Interviewer: The target is a carrier domain-containing protein from Frankiaceae.

Target sequence: MSQQVEDIEIFIIDIVSQRLEVPVEEIPSDAAIGSFGIDSFGAVEIAVALKNTYDVLFVAGEIGVDFTIADIAELAVEKLAQPVDVGA

Starting minibinder: LLKKLKRRKRRKLRRKLRVIYRKFINKMPKRFQRIVRKYYIKAQNPGLDDEEADDIFVIAEQIVYAVEQEYGDEFEAELAAAGDDADEEENN

Backbone model:
Amino acid sequence: MSQQVEDIEIFIIDIVSQRLEVPVEEIPSDAAIGSFGIDSFGAVEIAVALKNTYDVLFVAGEIGVDFTIADIAELAVEKLAQPVDVGA
Amino acid sequence: LLKKLKRRKRRKLRRKLRVIYRKFINKMPKRFQRIVRKYYIKAQNPGLDDEEADDIFVIAEQIVYAVEQEYGDEFEAELAAAGDDADEEENN
Repeated sequence: MSQQVEDIEIFIIDIVSQRLEVPVEEIPSDAAIGSFGIDSFGAVEIAVALKNTYDVLFVAGEIGVDFTIADIAELAVEKLAQPVDVGA
Repeated sequence: LLKKLKRRKRRKLRRKLRVIYRKFINKMPKRFQRIVRKYYIKAQNPGLDDEEADDIFVIAEQIVYAVEQEYGDEFEAELAAAGDDADEEENN
């Protein structure tokens, strides 16, 4: 569980690094994403990337700018642990 | 039924995406612009099956939400202007 969360954190950090054009080393996983410049558009970019890579689905507004990257990764892992209705 | 409600919701989301694409896209971050263009084009495709459409319109909903958060009143005004159902008695 902890390893899966860390893997997703690293993935999100890479997205944020590309969005903000800063090195991954400058991106805290324990600070609210809004505090270092991610707005509502950035939150959607993260959600879309997680959907495309991990097939986790977030509803509109579920990822807030007051979330940390760690919070987002934990939520993604929780969604992966729950059965997802994929039509089977 | 639920299919009728889905079609109505999707039609409303397409209309909102069109306003976003036409009026707001160039003022957004470039990575987000790509998402808007991709999903606007996908949402217009009449050949989507229901499962493909579900995925596309979940993302469309997130796009619209973010635009509402960042551009609220301006977005609402542009939606009203684009609707063509505006009250004719205020055209002065």

Designer: All structures and binding outcomes here come from computer models, not from measurements.

Interviewer: Is the binder any worse with serine in place of Pro29?

Designer: No, it is predicted to bind about the same. Pro29 sits in a binder loop and rests against the target's Arg19 and Phe41, while the smaller serine only grazes the target's Arg19 and Glu45. The proline's packing seems dispensable, but with nothing gained, the starting design remains the parent, the one we build on.

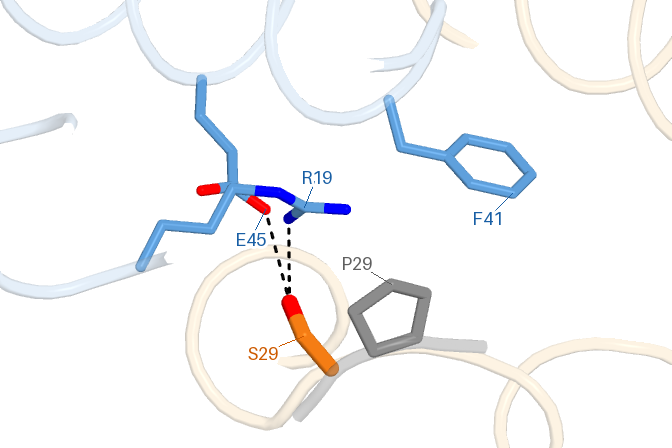
Serine (orange) in place of the binder's Pro29 (gray), with the target's Arg19, Phe41 and Glu45 in blue. Each close-up shows one of several predicted models, with close polar atoms joined by dashes; the discussion ignores those that don't recur across predictions.

Interviewer: Should valine in place of Gln69 increase affinity?

Designer: No change is expected. Both side chains lie against the target's Ser40 from the binder's third helix, so this contact apparently doesn't need glutamine's length or its polar tip. The parent keeps Gln69.

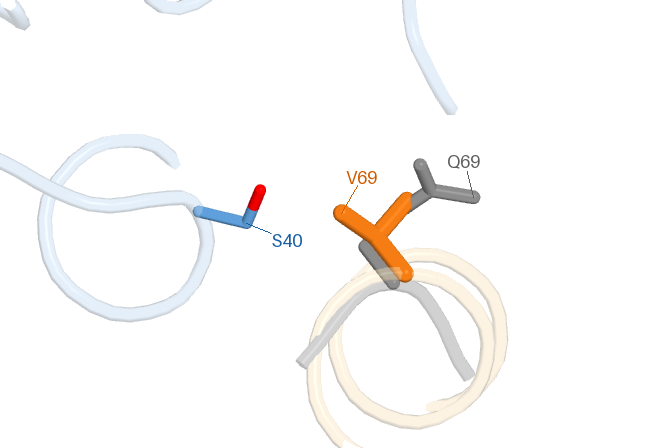
Valine in place of the binder's Gln69, beside the target's Ser40.

Interviewer: Is binding lost with asparagine in place of Gln62?

Designer: No, the prediction is a gain. Gln62, in the third helix, packs against the target's Val44, Phe58, Val59 and Ala60 and hydrogen-bonds to the Phe58 backbone. Asparagine, one carbon shorter, keeps that bond and the packing on Val44 and Ala60. It touches fewer residues, so the benefit may come from making the same bond with a more compact, less flexible side chain. This design becomes the parent.

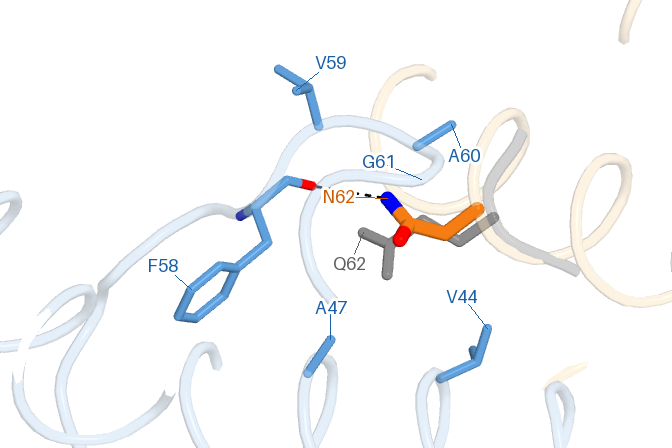
Asparagine in place of the binder's Gln62, with the target's Val44, Phe58, Val59 and Ala60.

Interviewer: Take valine in place of Tyr21, serine in place of Pro29 and methionine in place of Phe32. Do they compromise recognition of the target?

Designer: No, predicted recognition improves. Position 21, in the first helix, has no lasting target contact with either residue. Ser29 gives up proline's packing and this time hydrogen-bonds to the target's Glu45. In the second helix, Met32 covers the target's Phe41 and Val44, as the parent's phenylalanine does, and also reaches Glu45. The binder's Val67 picks up Phe41, while its Asn62 loses Val44.

Flexible methionine may fit this largely nonpolar patch better than a rigid ring. Still, serine alone made no difference in the starting design, and the other substitutions aren't tested separately, so the credit is shared. All three go into the new parent.

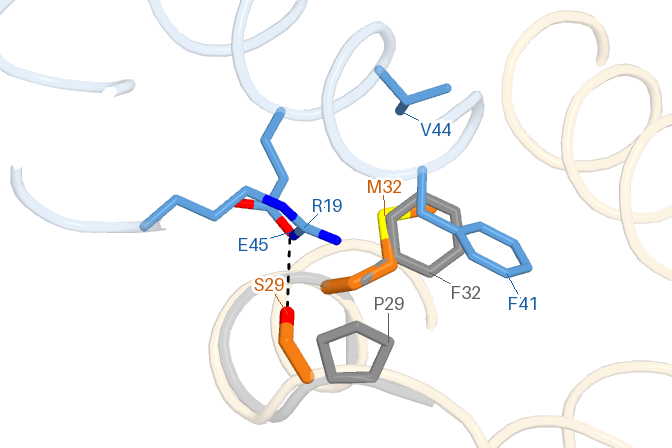
Methionine in place of the binder's Phe32 and serine in place of its Pro29, with the target's Arg19, Phe41, Val44 and Glu45.

Interviewer: Does a design with alanine in place of Asn45 outperform that parent?

Designer: No, they perform alike in the model. Neither residue at this binder loop position holds a contact with the target. The binder's Ile59 loses its contact with the target's Leu57, at no apparent cost. The parent stands.

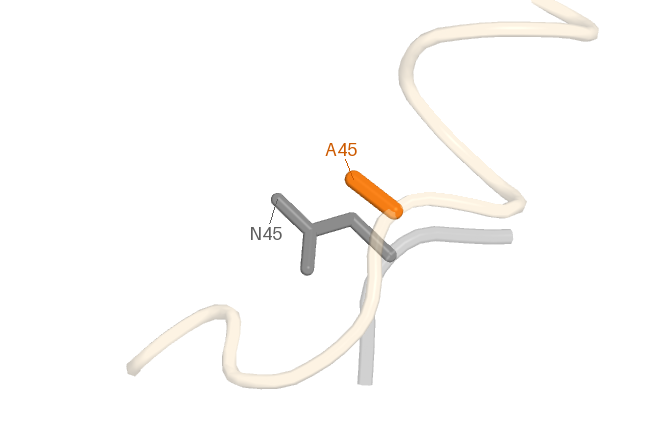
Alanine in place of the binder's Asn45, with no target residue close enough to draw.

Interviewer: Do valine in place of Met32, phenylalanine in place of Tyr39 and lysine in place of Ala66 improve binding or spoil it?

Designer: They are predicted to spoil it badly. No reliable bound arrangement emerges, so I can only reason from the parent. There, Met32 spans the target's Phe41, Val44 and Glu45, which valine may be too short to do. Tyr39, in the second helix, only brushes the target's Asn52. Ala66, in the third, sits against the target's Ser40 and Phe41, where a long, charged lysine might not fit. This design can't separate those effects, and none of the substitutions is kept.

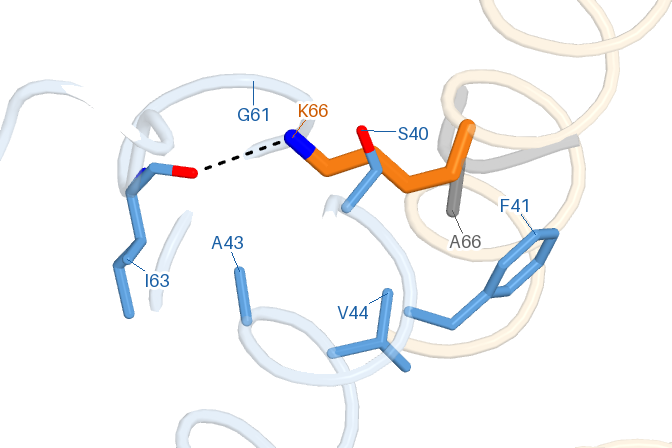
Lysine in place of the binder's Ala66, with target residues including Ser40, Phe41, Ala43 and Val44.

Interviewer: Does arginine in place of Ile41 make a worse binder than the parent?

Designer: No, computed binding is about the same. This position in the binder's second helix doesn't engage the target with either residue, which probably explains why a switch from nonpolar to charged goes unnoticed. Ile41 stays.

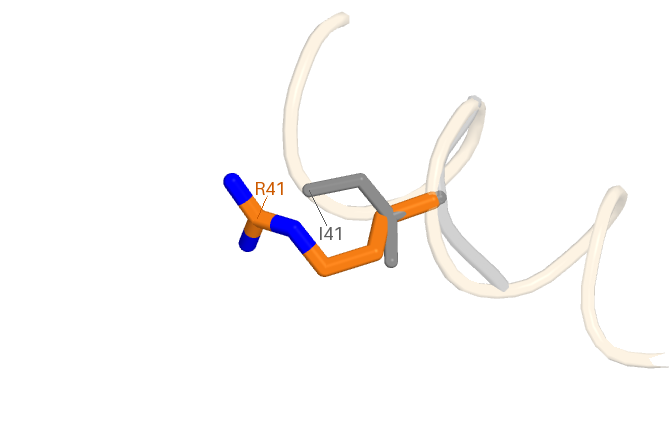
Arginine in place of the binder's Ile41, with no target residue near enough to show.

Interviewer: Would you expect higher affinity from arginine in place of Lys12?

Designer: No, I'd expect no change. It swaps one positive side chain for another in the binder's first helix, and neither finds a steady partner on the target. The parent is unchanged.

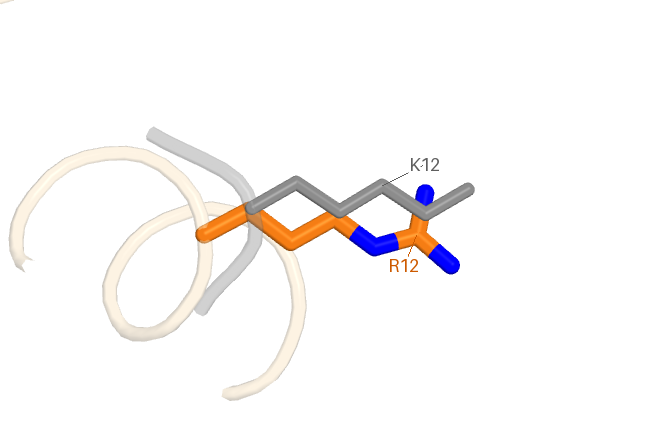
Arginine in place of the binder's Lys12, with no target residue in drawing range.

Interviewer: Is binding lost with glutamine in place of Arg31, glutamate in place of Met32 and valine in place of Ile63?

Designer: Yes, predicted binding declines. In the second helix, Arg31 lies against the target's Glu45, whereas glutamine only skims the target's Arg19. Glu32 still meets the target's Phe41 but loses Val44 and Glu45, and it brings a negative charge close to the target's Asp39. Position 63, in the third helix, makes only faint contact either way.

The neighbours shift too. The binder's Ser29 loses its hydrogen bond, its Ile35 moves from the target's Glu45 and Val48 to Phe41 and Val44, and its Asn62 regains Val44. Removing a positive charge and adding a negative one beside an acidic surface is a plausible cause, though no substitution is isolated. We stay with the parent.

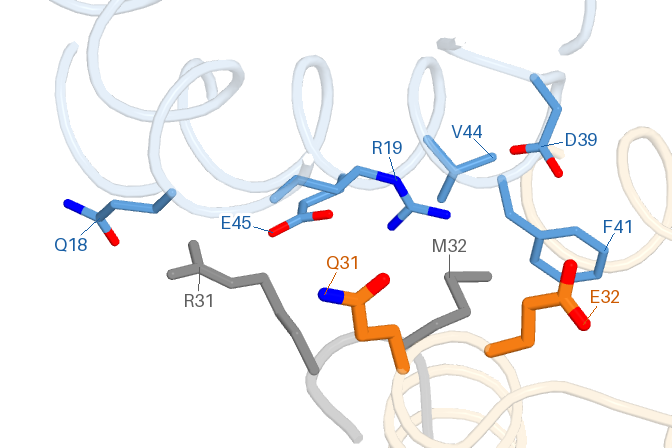
Glutamate in place of the binder's Met32 and glutamine in place of its Arg31, with the target's Arg19, Asp39, Phe41, Val44 and Glu45.

Interviewer: Is recognition compromised by valine in place of Ile63, methionine in place of Gln69 and aspartate in place of Glu70?

Designer: Yes, according to the prediction. Val63 just brushes the target's Val44, as isoleucine does, and Met69 has a looser hold on the target's Ser40 than glutamine. The biggest contact change is at position 70, also in the third helix. Glu70 packs on the target's Asp39, Ser40 and Phe41 and hydrogen-bonds to both the side chain and backbone of Ser40. The shorter aspartate loses the packing and the backbone bond, yet still carries a negative charge near Asp39. The binder's Asp55 also comes near the target's own Asp55. I suspect the lost reach at 70, but can't single it out. The parent is retained.

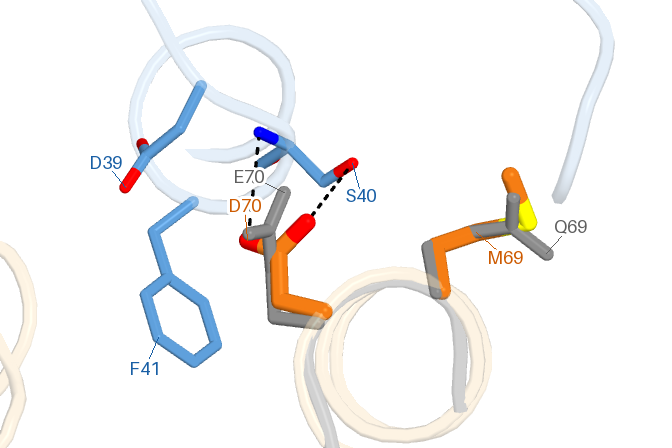
Aspartate in place of the binder's Glu70 and methionine in place of its Gln69, with the target's Asp39, Ser40 and Phe41.

Interviewer: Can a design with phenylalanine in place of Tyr65, asparagine in place of Glu70 and proline in place of Tyr71 outperform the parent?

Designer: No, it underperforms by a wide margin in the model. Phe65 keeps tyrosine's packing on the target's Ala60 and Gly61. Asn70 removes the like-charge pairing with the target's Asp39 and still reaches Ser40 and Phe41, but loses the bond to the Ser40 backbone. Pro71 gives up tyrosine's contact with the target's Phe41 and, lacking a backbone NH, may disrupt the third helix. New contacts, from the binder's Glu61 to the target's Ala60 and from its Ala66 backbone to Ser40, don't make up the difference. Positions 70 and 71 are the likelier causes, and nothing carries forward.

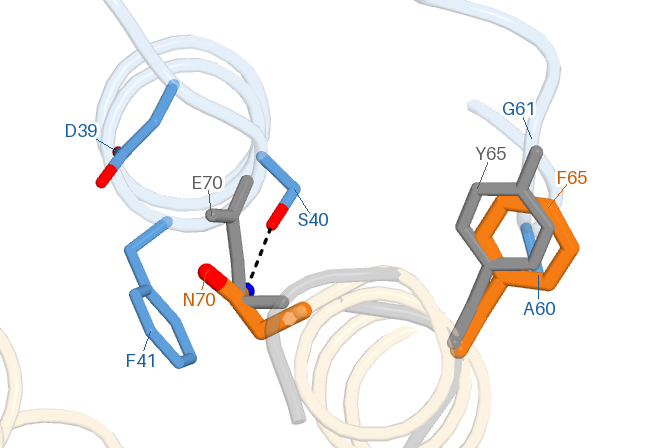
Asparagine in place of the binder's Glu70 and phenylalanine in place of its Tyr65, with the target's Asp39, Ser40, Phe41, Ala60 and Gly61.

Interviewer: Does proline in place of Asn26 tend to help binding or harm it?

Designer: Neither, as modelled. Position 26 is in the binder's first helix, near its end, where proline may be easier to accommodate. Neither residue stays in contact with the target, and the parent keeps Asn26.

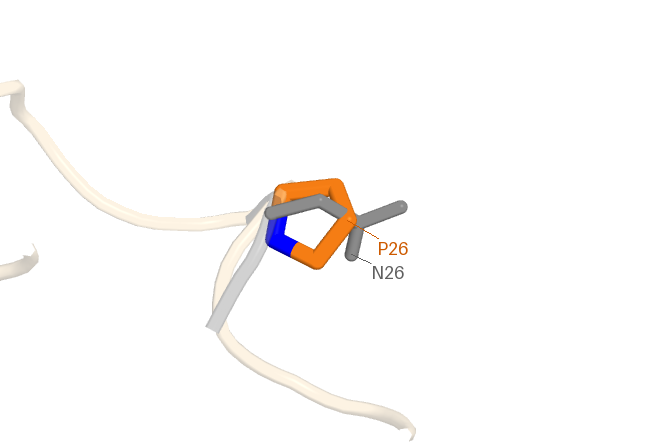
Proline in place of the binder's Asn26, with no target residue close enough to appear.

Interviewer: Is binding worse with leucine in place of Tyr65?

Designer: No, it is predicted to be much the same. Tyrosine covers Ala60 and Gly61 in a target loop, and leucine keeps only Ala60. The binder's Asp55 loses its salt bridge to the target's Lys51, while its Ile59 gains packing on that lysine and its Gln69 hydrogen-bonds to the target's Ser40. These shifts may offset one another, and an aromatic ring seems optional here. Tyr65 stays in the parent.

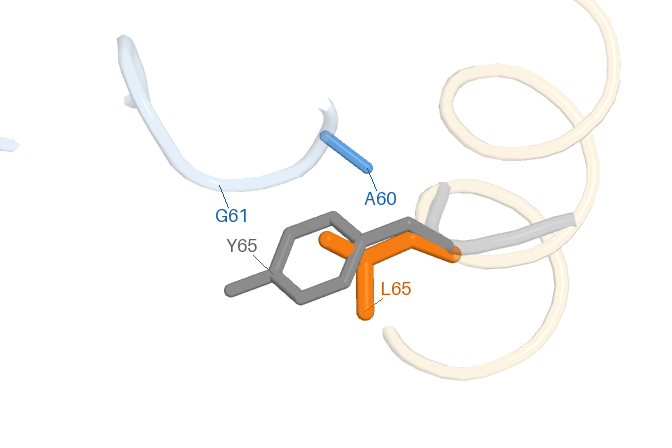
Leucine in place of the binder's Tyr65, beside the target's Ala60 and Gly61.

Interviewer: Is arginine in place of Ala66 expected to raise affinity?

Designer: No, a large decrease is expected, and the model finds no convincing way to seat the binder. As the only substitution, arginine accounts for the loss. Alanine's methyl group nestles against the target's Ser40 and Phe41, and I infer that there is no room for a long, charged side chain. That would also fit the earlier design containing lysine here. Ala66 is kept.

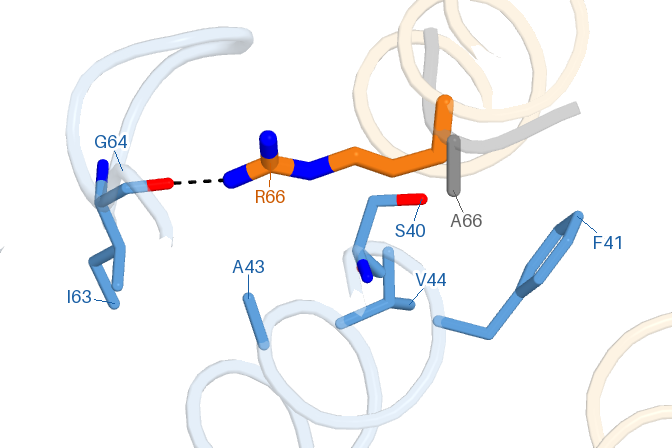
Arginine in place of the binder's Ala66, with target residues including Ser40, Phe41, Ala43 and Val44.

Interviewer: Do we lose binding with asparagine in place of Asp55?

Designer: No, predicted binding is preserved. Asp55, in the third helix, packs against the target's Lys51 and forms a salt bridge with it. Neutral asparagine does neither and just grazes the target's Leu57, while the binder's Ile59 comes to rest on Lys51. The bridge may be worth little, as is common for charge pairs exposed to water, or the new packing may compensate. The parent doesn't change.

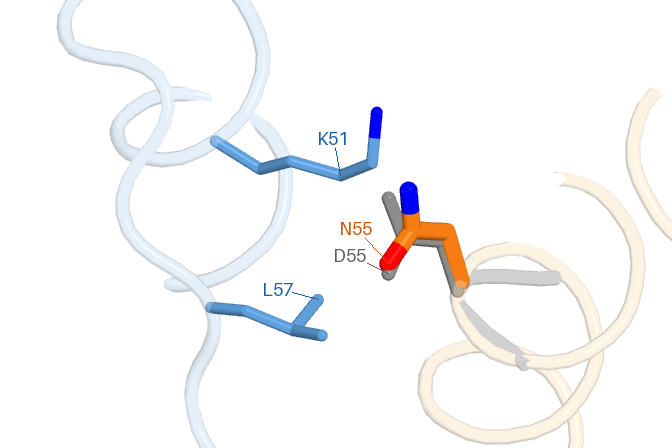
Asparagine in place of the binder's Asp55, with the target's Lys51 and Leu57.

Interviewer: Does recognition suffer with histidine in place of Arg31, isoleucine in place of Asn62 and asparagine in place of Ala66?

Designer: Yes, predicted recognition suffers severely, leaving no trustworthy complex to inspect. Judging from the parent, histidine may not reach the target's Glu45 as arginine does. Isoleucine's side chain cannot make Asn62's hydrogen bond to the target's Phe58 backbone. Asparagine adds bulk where Ala66 meets the target's Ser40 and Phe41, which fits the idea of a tight space without proving it. All three are dropped.

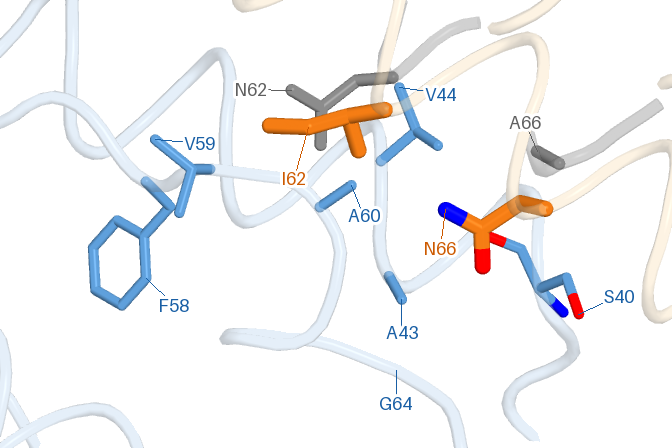
Isoleucine in place of the binder's Asn62 and asparagine in place of its Ala66, with target residues including Ser40, Val44, Phe58 and Ala60.

Interviewer: Does the binder outperform the parent with isoleucine in place of Leu13, alanine in place of Asp73 and alanine in place of Asp85?

Designer: No, the two are predicted to perform alike. Position 13 is in the first helix and the other two are in the third, and none has a steady target contact before or after. Removing these two negative charges brings no evident benefit, so the parent stands.

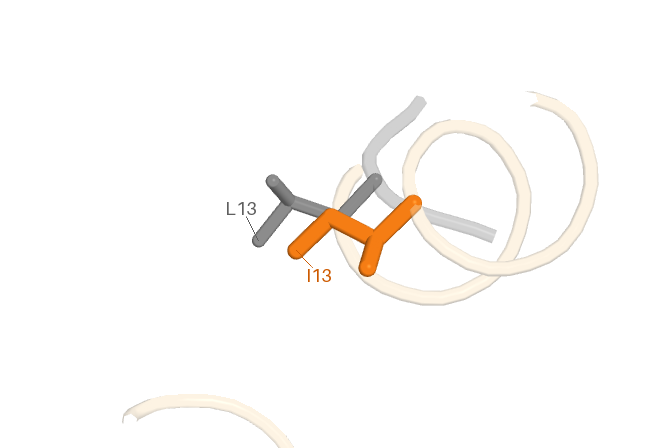
Isoleucine in place of the binder's Leu13, with no target residue near enough to draw.

Interviewer: Which design is best overall?

Designer: The one with valine in place of Tyr21, serine in place of Pro29, methionine in place of Phe32 and asparagine in place of Gln62. It is predicted to bind far better than the starting design, and its modelled interface is a confident one.

Its sequence is: LLKKLKRRKRRKLRRKLRVIVRKFINKMSKRMQRIVRKYYIKAQNPGLDDEEADDIFVIAENIVYAVEQEYGDEFEAELAAAGDDADEEENN

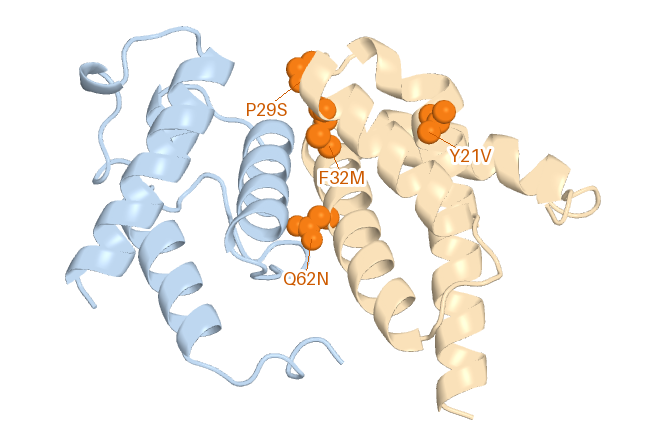
The final complex, with the target in pale blue, the binder in pale orange and the side chains that differ from the start as orange spheres.

Interviewer: What does this target want from a binder?

Designer: The predictions favor nonpolar cover for the target's Phe41, Val44 and Val48. The binder's Met28, Met32, Ala66, Val67 and Tyr71 surround Phe41, with Met32 also reaching Val44. Its Ile35 and Ile59 meet Val48, and its Val58 and Ile59 lie on the target's Leu57.

Around that packing, they favor polar side chains of the proper length: asparagine at binder position 62 for the target's Phe58 backbone and, less certainly, glutamate at 70 for Ser40, with serine at 29 and arginine at 31 beside Glu45. Binder positions 55, 65 and 69 tolerate the single substitutions tried, and changing only positions away from the interface offers no predicted gain.

Above all, the predictions favor keeping position 66 as small as alanine, since every design with a larger residue there fares far worse. On evidence from combined substitutions only, they also argue against a negative charge at 32, a shorter side chain at 70 and proline at 71.